User: An arginine, long and positively charged, sits in a loop at the binding site of my target, a DUF4157 domain-containing protein from Bacteroidota. I'm starting from an 83-residue minibinder.

Target: MKNTGFILLLILLSINAQCQSNEFRNQRAQLAVFNIGFNGLIGGVGRLINNEENISGFQAFTKGFYQGAIGGAISHIGLSLTHQIQKQQNISYAWPARLVNSFGTSIIQNSAEGRRMFDRLHLNLFVTRLEYYPYQKRFTGRLFTSSIYGILVVGKNAKFNLKKSLQTGILYFESSQSFSLPGLGASGLATGQVSSIGMNTDLTQDDFYNVYAEETAHILQFDRKVGGNAILSKANKKLSNVSKVYNSLSKYIYFDLNGPLFWLGYKLAGTTHNCNFFEQEAVNYSYRRAYKCN

Starting binder: MSKKEFFAKYRKISKSGKYGGLHNFTDPEAAKQLIKLYKELNLKNKEDKKIAKKVKAALNTVKMFNDDKELREEAEKILEELR

Backbone model:
């Protein structure tokens, strides 16, 4: 009975995987298991480090792993929804993909912080981290710092498009030129950075939706990097208590590690674009394919 | 060649292998077919130049990620022409 939610999510993930071609079906199941297991580990390790309940380290880890695994399964579903962007040729599916993923990442971050599963729900929207506390019926909104770096990288030599930003919930920039790919030291015809997507204006219709779906998956990958902030939650609280400047700034600014941790992870996940785990993950979720890694 | 005919051939090439879409152009055979199709365009013609710009993403995939060095270099040369 303790794992009923986990079992139900695995059944739902199995049904979703069976909708793919046989060639790529196993990759989706493997990604589901990875996201459940890895985010379970984030929840367990974070809860162990942040344990202020008079329970054993093993009990803290196990509780954190269970809750983190549920969040990981939900994040997997959110990432899977990026496929609808290209399948339906409709970028508005970025909204449900991001909302479902954020529900999952809220559960993961809560687990790693030692919180109840639904203690706080968060959403990164444009430059704002929105938080809702259901048990206190309280909302907060803060600028999250990684969003500014995303704007600076993506918005350089590009035009902002308000209509498409509102349509998707992700800042939309467009250019007839290439975009910087900082993780690769290269340039490309599209990029997704934190809460900003840049799209080249010269893509075919089919290529546009495939590329946008993939970049949306990258946005969700940034959103999923909640572990660093969660693990350091006590240290951040102590810093707020001893520094009036940091405490005052923290009322309006969320100093997130999503950007730095993603870029570090990206560098460690592979030396070339096609062999990089995050590129393989994004393309599998978004349009049911894999990069050939040579 | 008409715009409709060109993109029908382009879509056929992009879907011809295991990877589909832009990712298919990491394969040397798909890249050869793309470059051959591209070379049927007359860049002095304004409409053909617009068509050529629409496949820059596929040519960039060849340039950056194709297995064949000579095809990567040829795609780079083509992309310089489209600058």
């Amino acid at each position: 009975m303790k794992n009923t939610g986990f079992i139900l999510l695995l059944i739902l993930l199995s049904i979703n995987a069976q909708c793919q071609s046989n060639e790529f079906r196993n990759q989706r199941a493997q990604l589901a298991v990875f996201n459940i297991g890895f985010n379970g580990l984030i929840g367990g390790v974070g809860r162990l480090i942040n344990n202020e309940e008079n329970i054993s380290g093993f009990q803290a880890f196990t509780k954190g792993f269970y809750q983190g695994a549920i969040g990981g399964a939900i994040s997997h579903i959110g990432l899977s929804l990026t496929h609808q962007i290209q399948k339906q040729q409709n970028i508005s599916y970025a909204w449900p993909a991001r909302l479902v993923n954020s529900f999952g990442t809220s559960i993961i971050q809560n687990s790693a912080e030692g919180r109840r599963m639904f203690d706080r729900l968060h959403l990164n929207l444009f430059v704002t981290r929105l938080e809702y506390y259901p048990y206190q019926k309280r909302f907060t909104g803060r600028l999250f710092t990684s969003s500014i770096y995303g704007i600076l990288v993506v918005g350089k030599n590009a035009k902002f498009n308000l209509k498409k930003s509102l349509q998707t919930g992700i800042l939309y920039f467009e250019s007839s030129q290439s975009f910087s790919l900082p993780g690769l030291g290269a340039s490309g015809l599209a990029t997704g950075q934190v809460s900003s997507i840049g799209m080249n204006t010269d893509l075919t219709q089919d290529d546009f939706y495939n590329v946008y779906a993939e970049e949306t998956a990258h946005i969700l990958q940034f959103d999923r990097k909640v572990g660093g902030n969660a693990i350091l939650s006590k240290a951040n609280k102590k810093l707020s208590n001893v520094s009036k400047v940091y405490n005052s700034l923290s009322k309006y600014i969320y100093f997130d590690l999503n950007g730095p941790l993603f870029w570090l992870g990206y560098k460690l996940a592979g030396t070339t674009h096609n062999c990089n785990f995050f590129e393989q993950e994004a393309v599998n979720y978004s349009y049911r394919r894999a990069y050939k890694c040579n | 060649m008409s715009k409709k005919e060109f993109f029908a051939k382009y879509r056929k090439i992009s879907k011809s292998g295991k990877y589909g879409g832009l990712h298919n152009f990491t394969d040397p055979e798909a890249a050869k077919q793309l470059i051959k199709l591209y070379k049927e365009l007359n860049l002095k013609n304004k409409e053909d130049k617009k068509i050529a710009k629409k496949v820059k993403a596929a040519l960039n995939t060849v340039k950056m990620f194709n297995d064949d060095k000579e095809l990567r270099e040829e795609a780079e040369k083509i992309l310089e022409e489209l600058r």

How should I read the comparisons?

Reply: Every structure and outcome here is a computed prediction of the interface, with nothing measured in a lab. Each variant is compared with the incumbent, the best design so far. The arginine is the target's R289; all mutations are in the binder.

User: What does L22W do? L22, in helix 2, rests against the target's D207.

Reply: The variant is predicted to bind worse. It cannot be placed reliably, perhaps because tryptophan outgrows the space leucine fills.

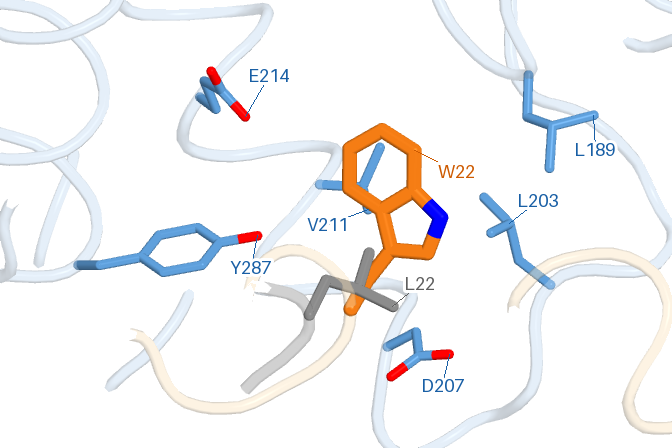
L22W near the target's L189, D207 and Y287, with the old side chain gray, the new one orange and target residues blue. Dashes in these pictures mark polar contacts in a single prediction; some don't hold up in repeat predictions, and the text doesn't count them.

User: And K18D with K54L? Loop residue K18 grazes the target's F24 and R289, while K54, in helix 4, skims target residues T201 to T204.

Reply: Together they make a poorer predicted binder, with an uncertain placement. Both remove positive charge, but their effects can't be separated.

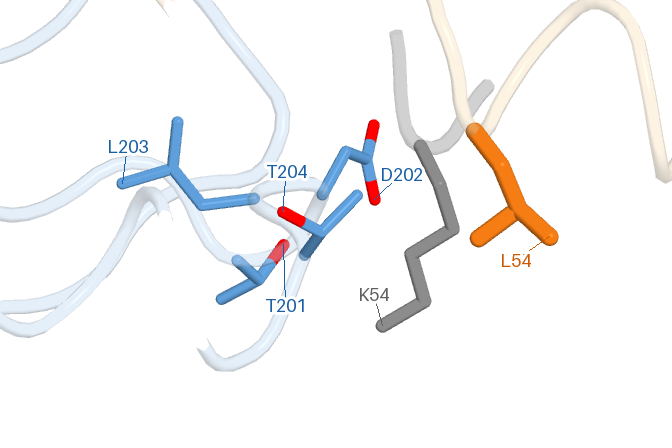
K54L beside the target's T201, D202, L203 and T204.

User: What about R11K, in helix 1? The arginine only brushes the target's D206.

Reply: Predicted binding is essentially unchanged, so R11 stays. Lysine forms a salt bridge with D206, suggesting either positive side chain suits this spot.

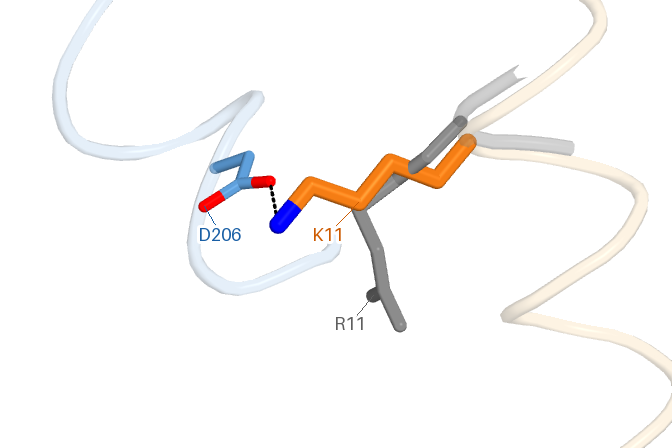
R11K next to the target's D206.

User: How do Y19N and G20F fare together? Y19 lies against the target's A290 and K292 and hydrogen-bonds to R289 through its backbone; G20 grazes the target's Y287 and R289.

Reply: This variant is predicted to bind worse, and no dependable arrangement emerges. Losing the ring or crowding the loop could each be responsible.

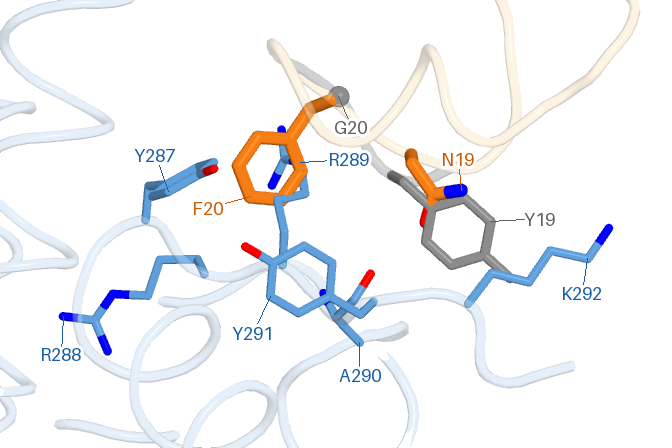
Y19N and G20F overlaid on the earlier design's pose, near target residues Y287 to K292.

User: K15, in helix 1, has no lasting contact with the target. What happens with K15M?

Reply: It is a better predicted binder and becomes the incumbent. The backbones of M15 and G17 now hydrogen-bond to the target's R289, and R11 forms a salt bridge with the target's D206, though H23 leaves the target's Y287 and F65 leaves its H273. Removing a positive charge may let the binder settle closer to R289.

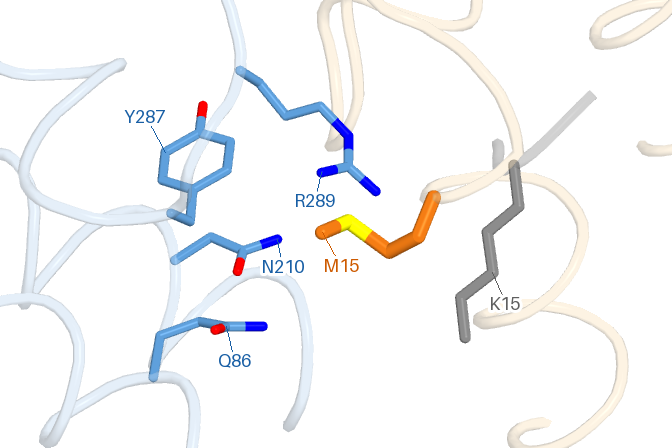
K15M with the target's Q86, N210, Y287 and R289.

User: And G21H? This loop glycine lightly touches the target's D207, N210 and Y287.

Reply: Predicted binding is far worse, with no trustworthy fit. There is probably little room for a ring here.

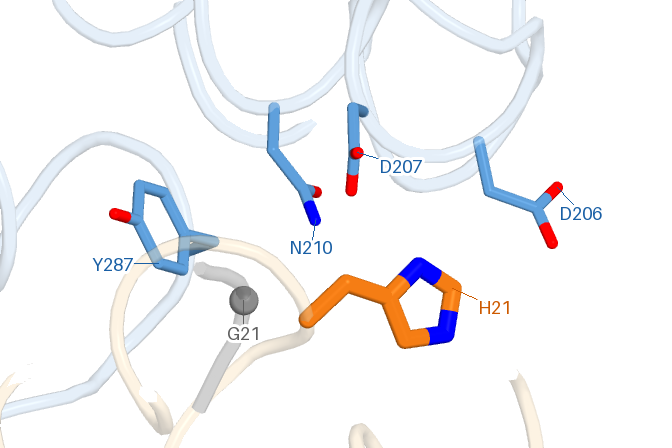
G21H among the target's D206, D207, N210 and Y287.

User: What of Y19W with H23M? Y19 now lies along the target's A290, Y291 and K292, while H23, in helix 2, leans on Y291 and hydrogen-bonds to it.

Reply: The pair gives a much poorer predicted binder whose position is unresolved. Tryptophan adds bulk and methionine can't replace histidine's hydrogen bonding; either might matter.

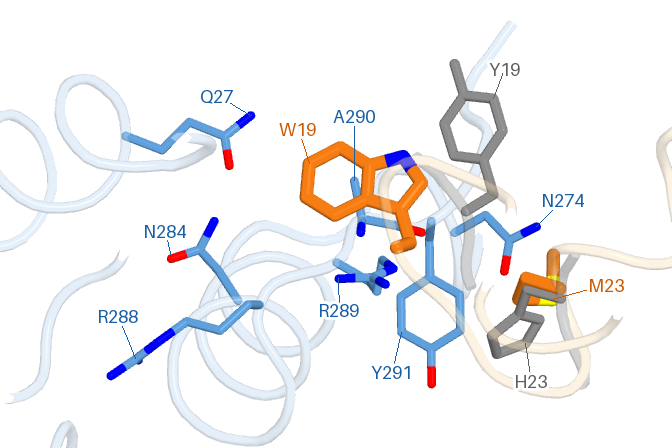
Y19W and H23M overlaid on the earlier design's pose, near the target's R289, A290 and Y291.

User: G17's backbone hydrogen-bonds to the target's R289. How does G17L compare?

Reply: It is predicted to bind far worse and finds no convincing pose. Glycine allows backbone angles that leucine resists, which this loop may need.

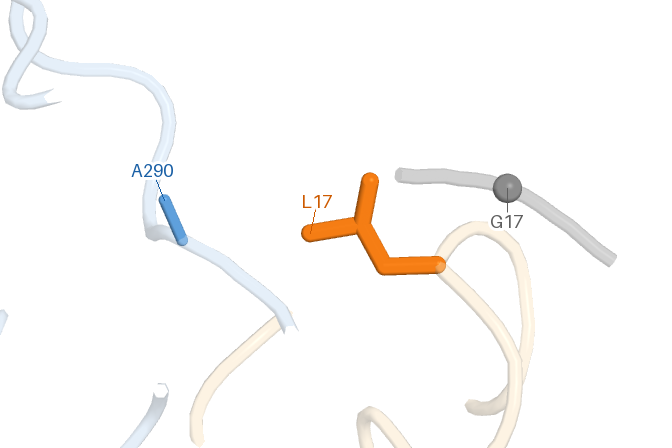
G17L near the target's A290.

User: What about K18R? K18 now shares a main-chain hydrogen bond with the target's A290.

Reply: This is a poorer predicted binder. That bond survives, but the binder's K54 loses its hydrogen bond to the backbone of the target's L203. The local contacts don't explain why.

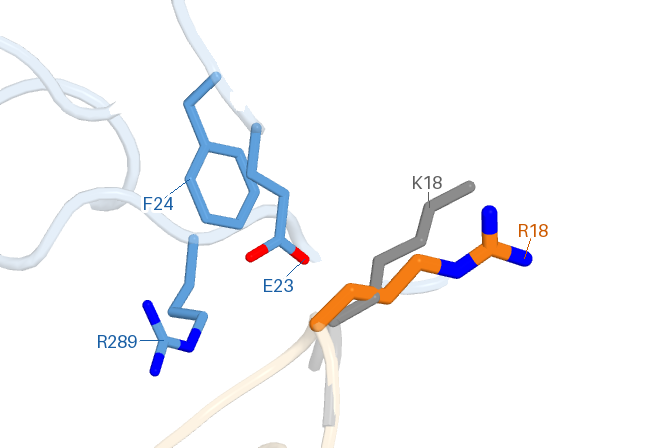
K18R beside the target's E23, F24 and R289.

User: And F7D, in helix 1? The phenylalanine sits against the target's T204.

Reply: The variant is predicted to bind better and takes over as incumbent. D7 just grazes the target's Q205. The binder's H23 trades its hydrogen bond with the target's Y291 for packing on K292 and a bond to that residue's backbone, while K54 swaps its bond to the target's L203 for packing there. A smaller, polar residue may let the binder reseat itself.

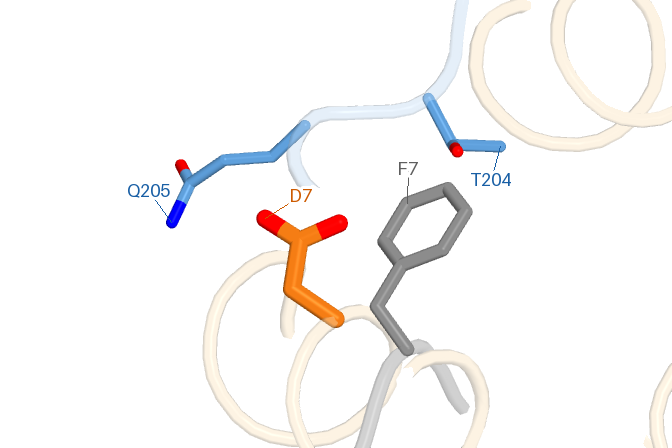
F7D by the target's T204 and Q205.

User: How about R11L with Y19V? R11 lies against the target's D206 in a salt bridge, and Y19 covers target residues A290 to K292.

Reply: That makes a far poorer predicted binder, with no reliable placement. Leucine can't form the salt bridge and valine offers less surface, but neither loss is isolated.

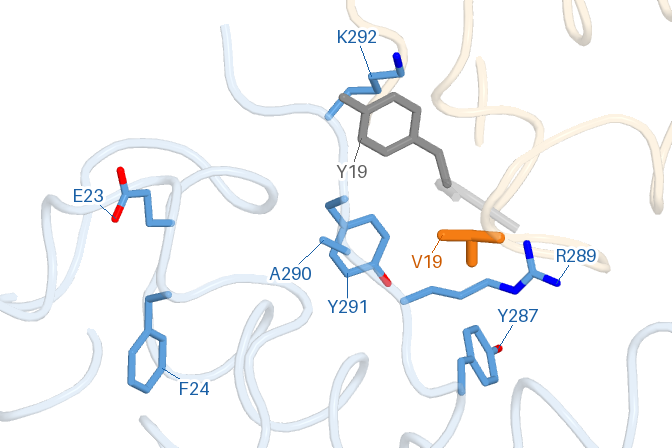
Y19V near the target's R289, A290, Y291 and K292.

User: What does G17L do in this incumbent, where the glycine's backbone still bonds to the target's R289?

Reply: Again it is predicted to bind far worse, its position in doubt. The repeat supports the idea that the loop needs glycine here.

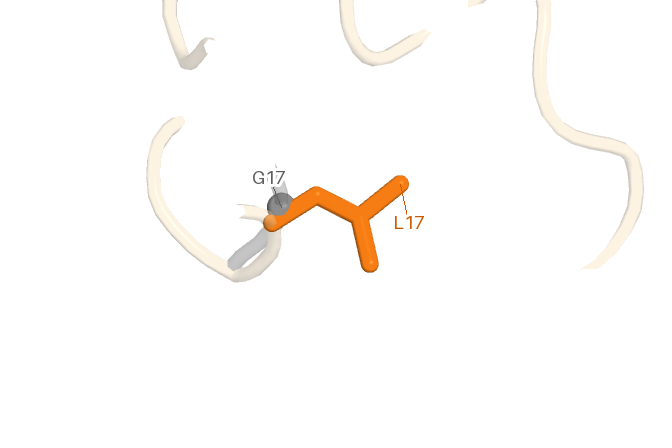
G17L overlaid on the earlier design's pose, with no target residue near enough to draw.

User: And K18W, where lysine's backbone pairs with that of the target's A290?

Reply: Predicted binding is much worse, and the pose is unsettled. Arginine also falls short, so side chains bulkier than lysine may fit poorly.

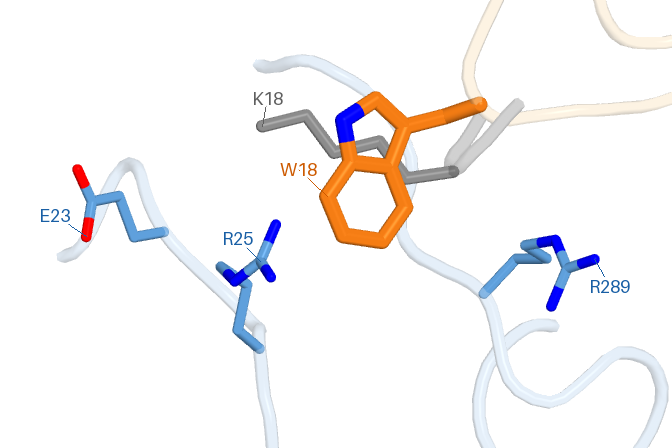
K18W with the target's E23, R25 and R289.

User: What about D27M, in a loop, with E81K, in helix 5? Neither original residue keeps contact with the target.

Reply: The result is a better predicted binder and the new incumbent. M27 brushes the target's K292, and K81 makes no persistent contact. So little contact doesn't explain the gain, and neither mutation can be credited alone.

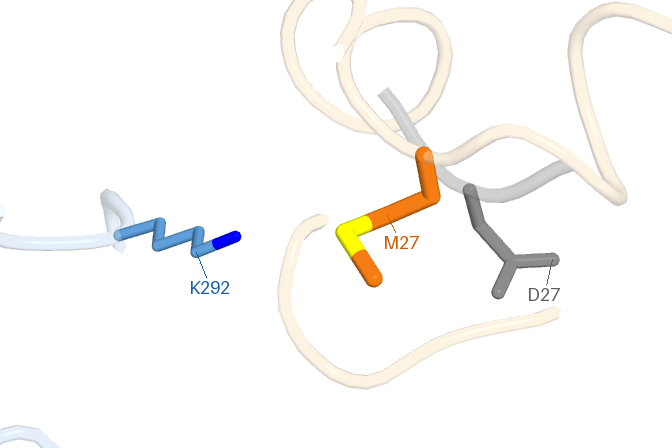
D27M near the target's K292.

User: T26, in helix 2, has no regular target contact either. How does T26S do?

Reply: It is predicted to bind far worse, without a credible pose. Interface contacts offer no explanation; the lost methyl group might support the binder's own fold.

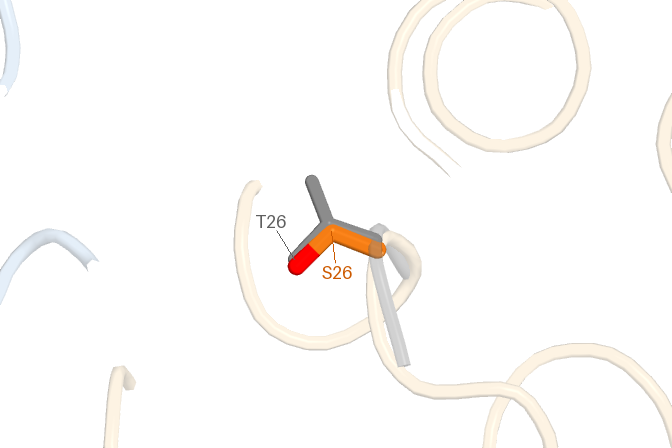
T26S overlaid on the earlier design's pose, with no target residue in drawing range.

User: And V55T, in helix 4, with E73K, in helix 5? Neither original residue consistently touches the target.

Reply: They yield a much poorer predicted binder that can't be positioned with confidence. Added polarity or the reversed charge might disturb the fold, but the contacts don't say.

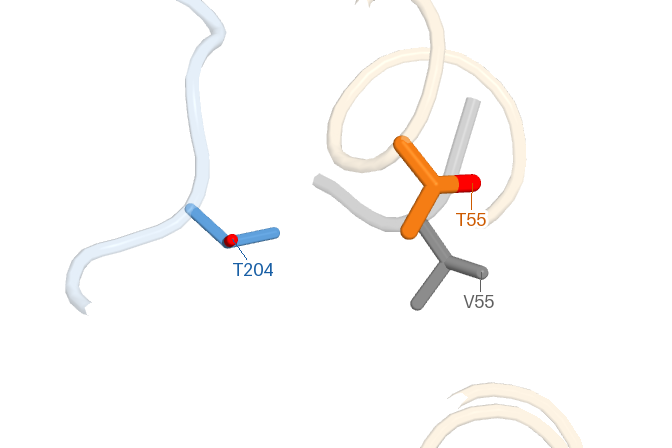
V55T near the target's T204.

User: Which design comes out best overall?

Reply: The one carrying F7D, K15M, D27M and E81K. It is predicted to bind far better than the start, and its interface is modelled with confidence.

Final binder: MSKKEFDAKYRKISMSGKYGGLHNFTMPEAAKQLIKLYKELNLKNKEDKKIAKKVKAALNTVKMFNDDKELREEAEKILEKLR

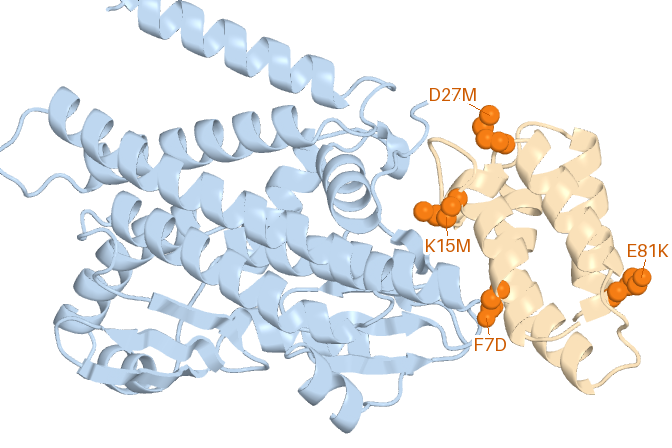
The final complex, target pale blue and binder pale orange, with side chains that differ from the start as orange spheres.

User: So what does this target want from a binder?

Reply: The predictions favor a binder that engages two patches. At target residues L203 to D207, they favor a positive side chain at binder position 11 for D206, with S14 hydrogen-bonding to D206, Y10 and L22 against D207, and K54 on L203 and T204. Aspartate beats phenylalanine at position 7, joining K3 beside the target's Q205.

At target residues Y287 to K292, they favor uncharged M15 against Y287 and R289, with backbone hydrogen bonds from binder positions 15, 17 and 18 to R289 and A290. The binder's Y19 and H23 lie along this loop, and its D67 forms a salt bridge with K292.

The predictions argue against replacing the binder's glycines 17 and 21 with large residues, enlarging K18 or L22, or trimming T26. Keeping Y19 looks prudent too, although it only ever changes alongside another mutation.